This site on the hemerythrin-like domain-containing protein from Thermobifida fusca poses a problem of mixed chemistry. Its helices present greasy and aromatic side chains right beside charged and polar ones, and a binder has to accommodate both.

Target: MSDNAKVRFGDKLVQVHNELRSWIRAIQEEIEEFLDERDKLDSGEKTVPTLAYQLRKNCLDFCHQLHGHHVTEDERFFPALEEQFPELRPQLERMRQEHTVVADLISRIRATVSEAGDGDAEKTKKELASLVALLEDHLDYEEKYIVEAMNNLPSTV

Starting 66-residue minibinder: SNRNLIIIAFYLFFFIFYMKRKKNNGGFTFEEILEKFIEEFEEEFGEELSDEEIEELAEELEKLFG

In silico complex, binder last:
């Protein structure tokens, strides 16, 4: 007979966040390597480097999944937290606002990687750096304020 | 049980499972990944989802991961 232990949703949220952190950092490393190799082979060229197909696809996949994560937080996680822990409402409101800023950055990255000529690698690098900085602060803020509360949601499903 | 809490659990566990498959460069379709996930989820939580619940959750995950 299996044991129906309580699910610690906050610990799982941290796991999801760590997957997102690792993923965006890997994309950053891939873009840096791409640009470094292009610079070594393309001395004298003045054209803007375009992203390789797989790197572009990986960027778009990340943006899609990050957006879906924030939509799920806004529509499912935060309402459950507000219901049980109404004292968290100010922090949850800030998190929702930060999601809109992240969505704007995601929209810019999606546009940049989809531009004619298969995307601008230098511009994508800069926009990703902005997203990484914002996302790290945002994820840290969520983990500071909602992980314990998430672990205390009723979870005997 | 609270339907929203089931959806929260479903998302969190599916995301982690999905990332594990993605890292292995899985040759599985979304349907195959979802099928294996449903099996694992019901075993771990000891609760069987109705066909209607499974279909609704699968549609939601398709929007997010498909």

Every structure and outcome here is computed, with no affinity measured. Mutations always belong to the binder, target residues are labelled as such, and "the parent" is the best design so far.

## Variant 1

I8Y, I16H, K22F and K63N come first. I8 packs against target F9, R76 and F77, I16 against target K12, Q15 and V16, and K22 against target W23, while K63 grazes target H64.

For predicted binding, the set is strongly detrimental. No reliable pose emerges, though tyrosine may be too bulky for position 8.

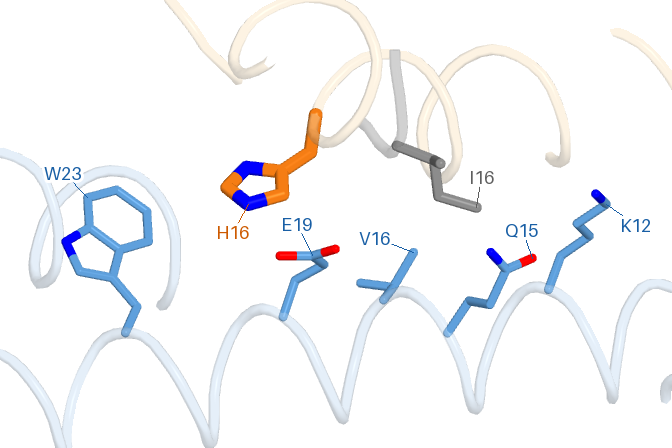
I16H, laid onto the parent's pose near target K12, Q15 and V16, with the old side chain gray, the new orange and the target blue. Each close-up shows one of several predicted models, with close polar atoms joined by dashes; the description keeps to bonds found in a majority of the models.

## Variant 2

In N4M, Y11R, K23R and F45L, the original residues hydrogen-bond to target R76 (N4) and H69 (Y11), pair with target E19 (K23) and touch target V7 (F45).

Bottom line: much poorer predicted binding. The model cannot place the binder confidently. Arginine plausibly suits Y11's spot against target F77 badly.

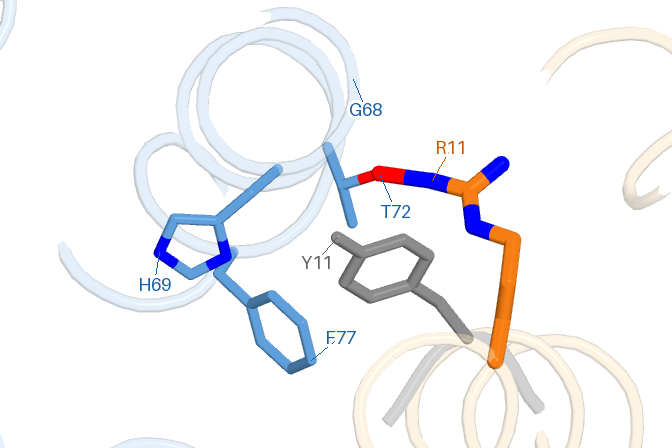
Y11R with target H69, T72 and F77.

## Variant 3

N4M returns with F45R, E47Q and E60D. N4 and E60 engage target R76, F45 target V7, and E47 target V157.

These mutations are predicted to impair binding severely. The pose shifts, and although D60 keeps the salt bridge, M4 cannot hydrogen-bond and positions 45 and 47 largely disengage.

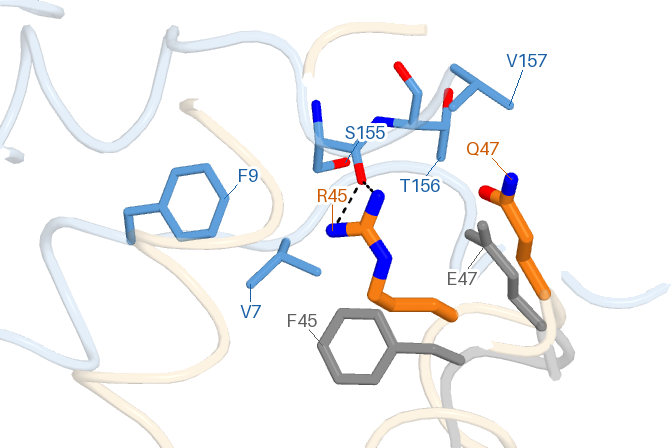
F45R and E47Q with target V7, F9 and V157.

## Variant 4

Y11L, L12N, F15K and K63A replace a peripheral lysine and three residues covering target F9, L13, V16, L20 and F77.

Grafting them onto the parent greatly loosens its modelled grip. The binder docks differently, with N12 hydrogen-bonding to target H69 and L11 disengaged. Stripping hydrophobic bulk from this face is the likely cause.

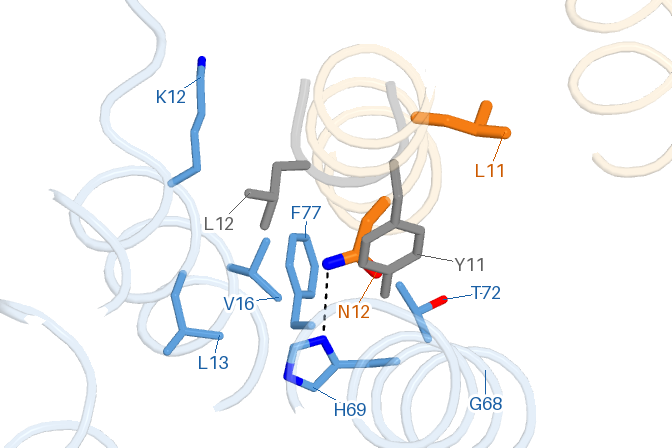
L12N and Y11L with target L13, H69 and F77.

## Variant 5

Next are N4R, F13Y, Y18L and E60D. N4 and E60 bond to target R76, F13 rests on target V7 and K12, and Y18 brushes target Q65.

The predicted effect is highly detrimental, with no trustworthy pose. Repulsion between R4 and target R76 is one possibility.

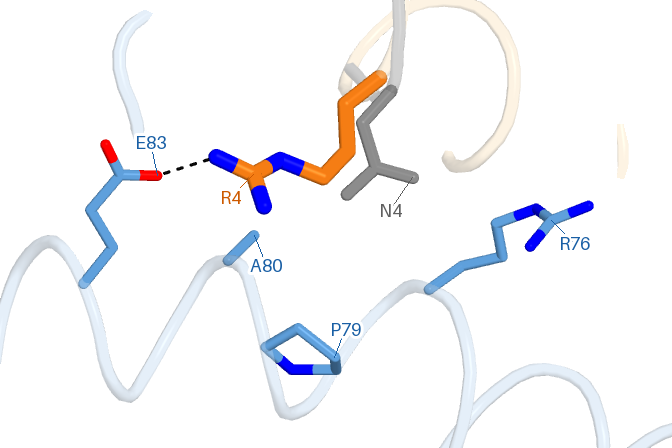
N4R with target R76 and A80.

## Variant 6

M19I, K23H and K63I alter M19, which lies on target E19 and W23, K23, which pairs with target E19, and the peripheral K63.

The upshot is far poorer predicted binding. Without a dependable pose, the cause stays unclear.

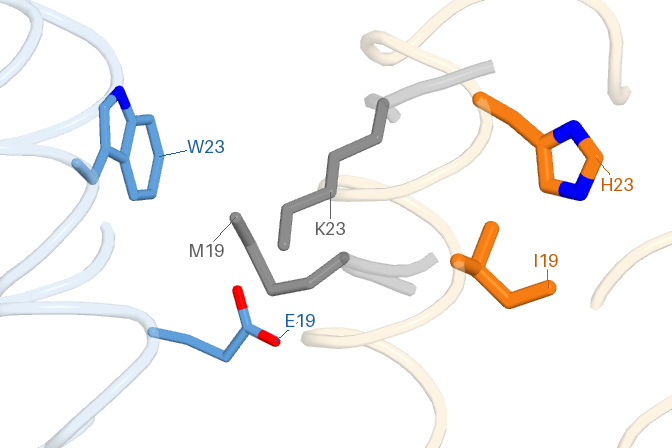
M19I and K23H, laid onto the parent's pose, with target E19 and W23.

## Variant 7

This variant combines A9S, K22R, E60I and L64I. The old residues meet target F9, W23, R76 and G68, respectively.

Together they sharply impair modelled binding, and no convincing pose appears. Isoleucine cannot keep E60's salt bridge, but its share of the blame is unknown.

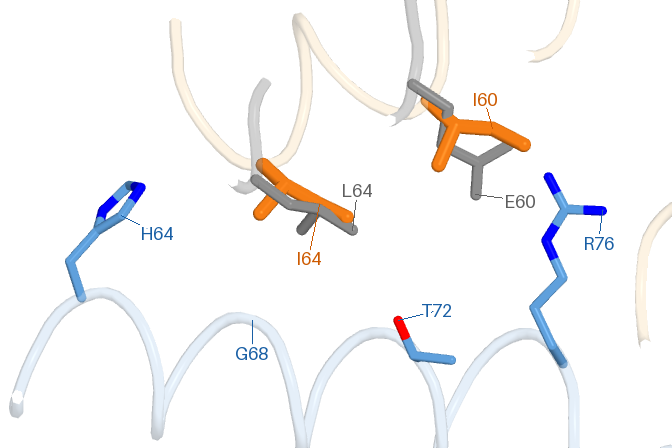
L64I and E60I with target G68 and R76.

## Variant 8

M19I and K23H reappear at target E19 and W23, now with F15Q and E48M. F15 packs against target V16, E19 and L20, while E48 has no stable partner.

Adding these tightens the predicted grip, and all four carry forward. Q15 hydrogen-bonds to target H69 and T72 while touching V16, so an amide seems to suit this partly polar spot. I19 adds target L20, H23 trades the salt bridge for packing on target W23, and M48 reaches target A5. The contrast with variant 6 suggests that the mutations at 19 and 23 depend on their companions.

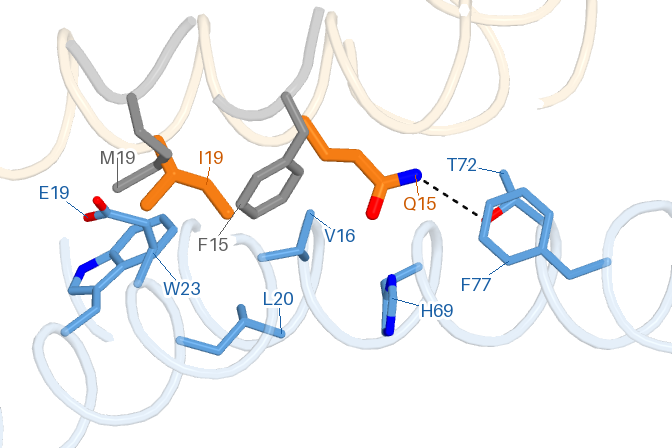
F15Q and M19I with target V16, L20, W23, H69 and T72.

## Variant 9

I7L, F13W, F45M and L64Q go into the new parent, where I7 touches target R76, F13 target K12 and L64 target V71, and F45 is free.

For predicted binding, this is detrimental. Packing fades at 7, 13 and 64, and Q15 loses its bond to target T72. These small losses probably add up.

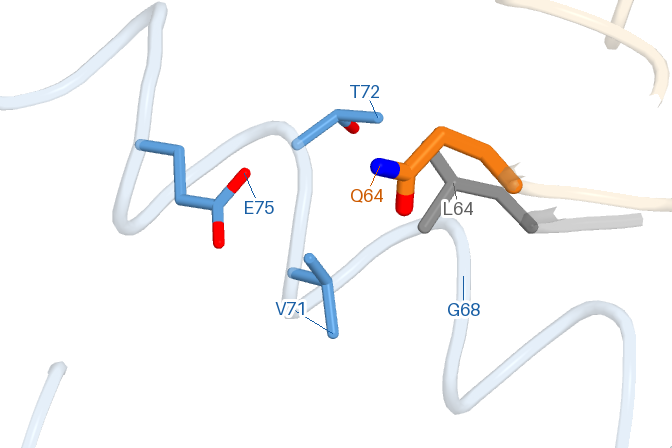
L64Q with target G68, V71 and E75.

## Variant 10

N4E, I6K and Q15E change two largely unengaged residues and the glutamine bonded to target H69 and T72.

Bottom line: predicted binding is about the same, so the parent stays. E15 keeps target V16 and the H69 bond but drops T72, suggesting that the second bond is dispensable here.

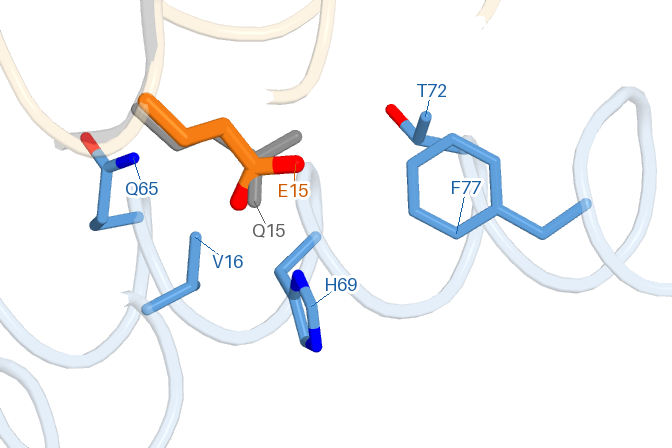
Q15E with target V16, H69 and T72.

## Variant 11

Here the mutations are L5M, Y11D and K22D. L5 sits on target F9, L153 and P154, Y11 covers target T72, R76 and F77, and K22 pairs with target D61.

They are predicted to impair binding badly. The pose moves, M5 and D22 lose contact, and D11 barely reaches the target. Aspartate likely fails to replace the ring at 11 and may repel target D61 from 22.

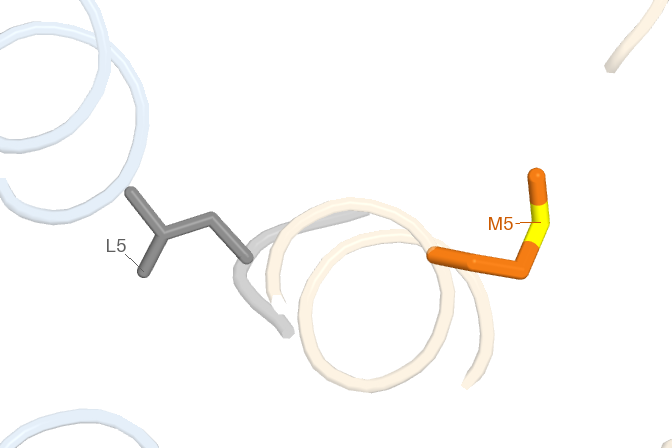
L5M, with the old binder laid onto the new pose and no target residue near enough to draw.

## Variant 12

N2L, L5V, F13M and E60R affect a marginal N2, L5 on target F9 and L153, F13 on target K12, and E60's bridge to target R76.

The modelled grip is essentially unchanged, and the parent is kept. V5 retains target F9 and L153, M13 disengages, and R60 pairs with target E75 instead. Having both charges nearby apparently lets position 60 switch sign.

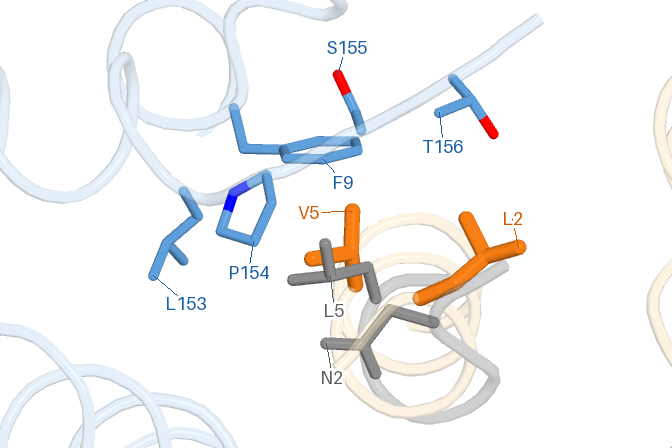
L5V and N2L with target F9, L153 and T156.

## Variant 13

A9G, Y11L and I19V shrink residues lying on target F9 (A9), on target T72, R76 and F77 (Y11), and on target E19, L20 and W23 (I19).

The combination is very detrimental to predicted binding. L11 keeps only target T72, V19 loses target L20, and G9 hardly touches target F9. Thinner packing is the likely reason, and glycine may also weaken the helix.

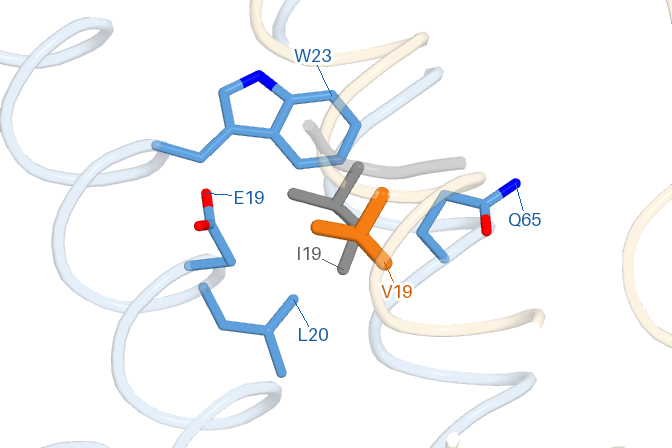
I19V with target E19, L20 and W23.

## Variant 14

Q15F and H23K restore starting residues, alongside F65Q. Q15 bonds to target H69 and T72, H23 lies on target W23, and F65 spans target Q65, G68, H69 and T72.

The result is much poorer predicted binding. In a shifted pose, K23 regains target E19, but F15 makes no hydrogen bonds and Q65 on the binder detaches. Losing both holds around target H69 probably matters.

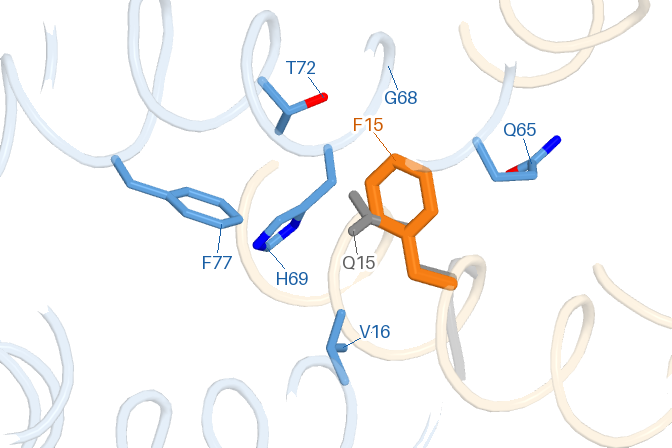
Q15F with target V16, H69 and T72.

## Variant 15

L5I, F45N and F65M change L5 on target F9 and L153, the free F45, and F65 along target Q65 to T72.

In the model, they greatly impair binding. I5 keeps target F9 and N45 makes glancing contacts, but M65 disengages, and neighbouring L64 and G66 lose contacts too. The ring may anchor the binder's whole C-terminus.

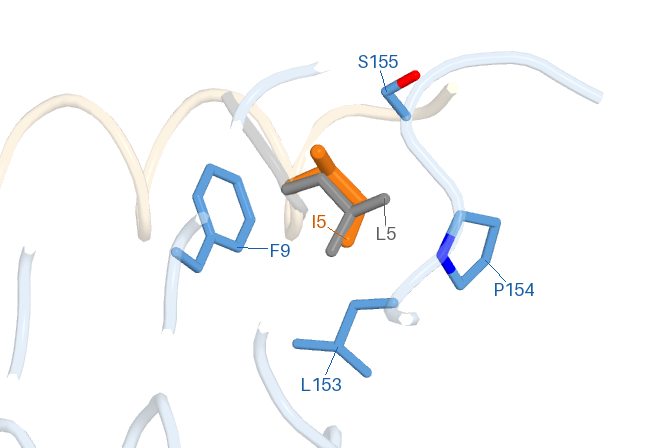
L5I with target F9, L153 and P154.

## Variant 16

L12M, Q15S and K22S replace L12 among target F9, K12, L13 and F77, Q15 at target H69 and T72, and K22 at target D61.

Grafting these on loosens the predicted grip considerably. M12 keeps the same partners, so suspicion falls on the serines, which seem too short to preserve the hydrogen bonds at 15 and lack the charge for the bridge at 22.

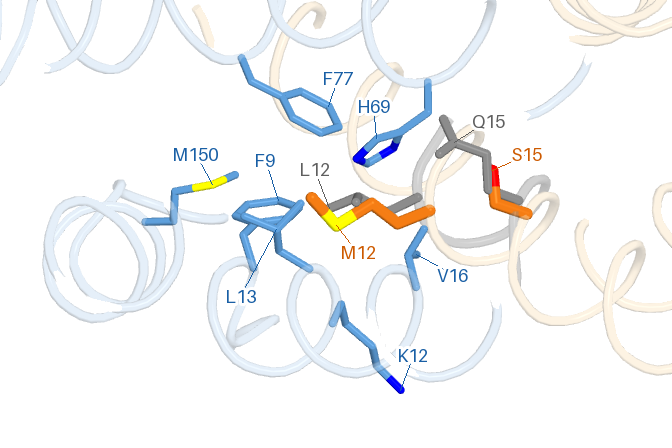
L12M and Q15S with target F9, L13, V16 and H69.

## Variant 17

L5I and F65M return at their earlier sites, joined by M48E and L64E, which replace residues touching target A5 and V71.

For computed binding, this is strongly detrimental. I5 keeps all of leucine's partners, whereas E48, E64 and M65 have none. That again points toward the C-terminal packing, without isolating a culprit.

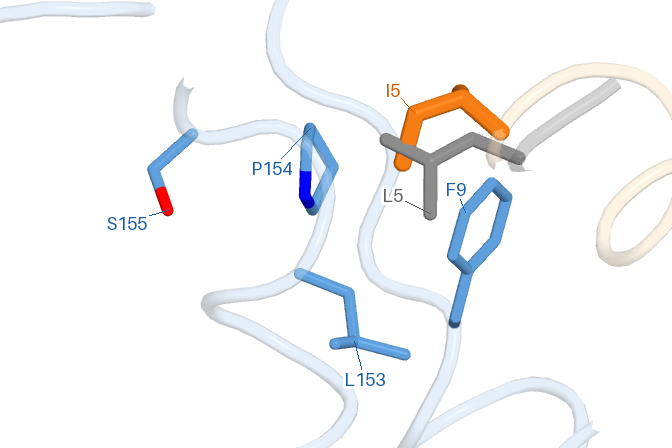
L5I with target F9, L153 and P154.

## Variant 18

I6K, I16A and K20P change the unengaged I6, I16 on target K12, Q15 and V16, and K20 on target E19.

Bottom line: improved predicted binding, and all three are kept. K6 stays free, A16 touches only target K12, and P20 rests on target E19. The contacts do not explain the gain, especially as proline usually disrupts helices.

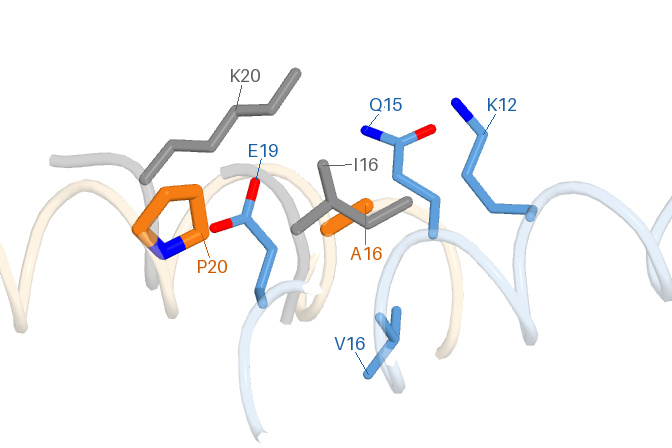
I16A and K20P with target K12, Q15, V16 and E19.

## What this target wants

The best design combines the mutations of variants 8 and 18 and is predicted to bind far better than the start, with a confidently modelled interface.

Final sequence: SNRNLKIIAFYLFFQAFYIPRKHNNGGFTFEEILEKFIEEFEEEFGEMLSDEEIEELAEELEKLFG

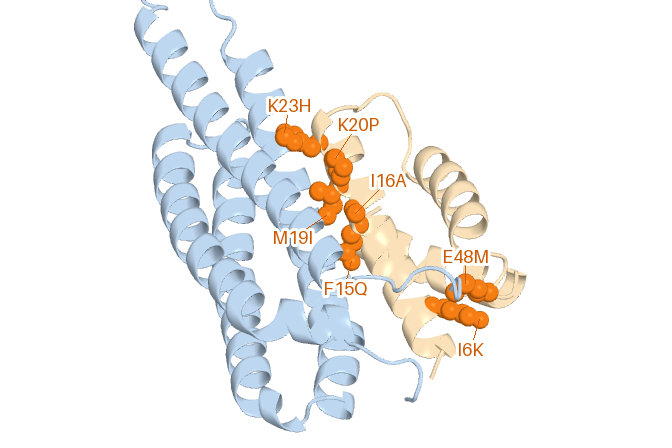
The final complex, with the target pale blue, the binder pale orange and side chains that differ from the start as orange spheres.

The predictions favor a hydrophobic face on the binder's first helix, with L5, I8, A9 and L12 over target F9, L13 and F77, and I19 against target L20 and W23. They favor aromatic rings at 11, beside target F77, and at 65, along target G68 and H69, supported by L64 on target V71. Position 15 appears to want a polar side chain long enough to reach target H69, such as glutamine or glutamate, and K22 supplies a partner for target D61.

Position 16 can be small, 5 can be valine, and 60 can take either charge. Because mutations came in groups, individual assignments remain inferences, but the predictions argue against removing the rings at 11 and 65, making 12 or 64 polar, or shortening 15 and 22 to serine.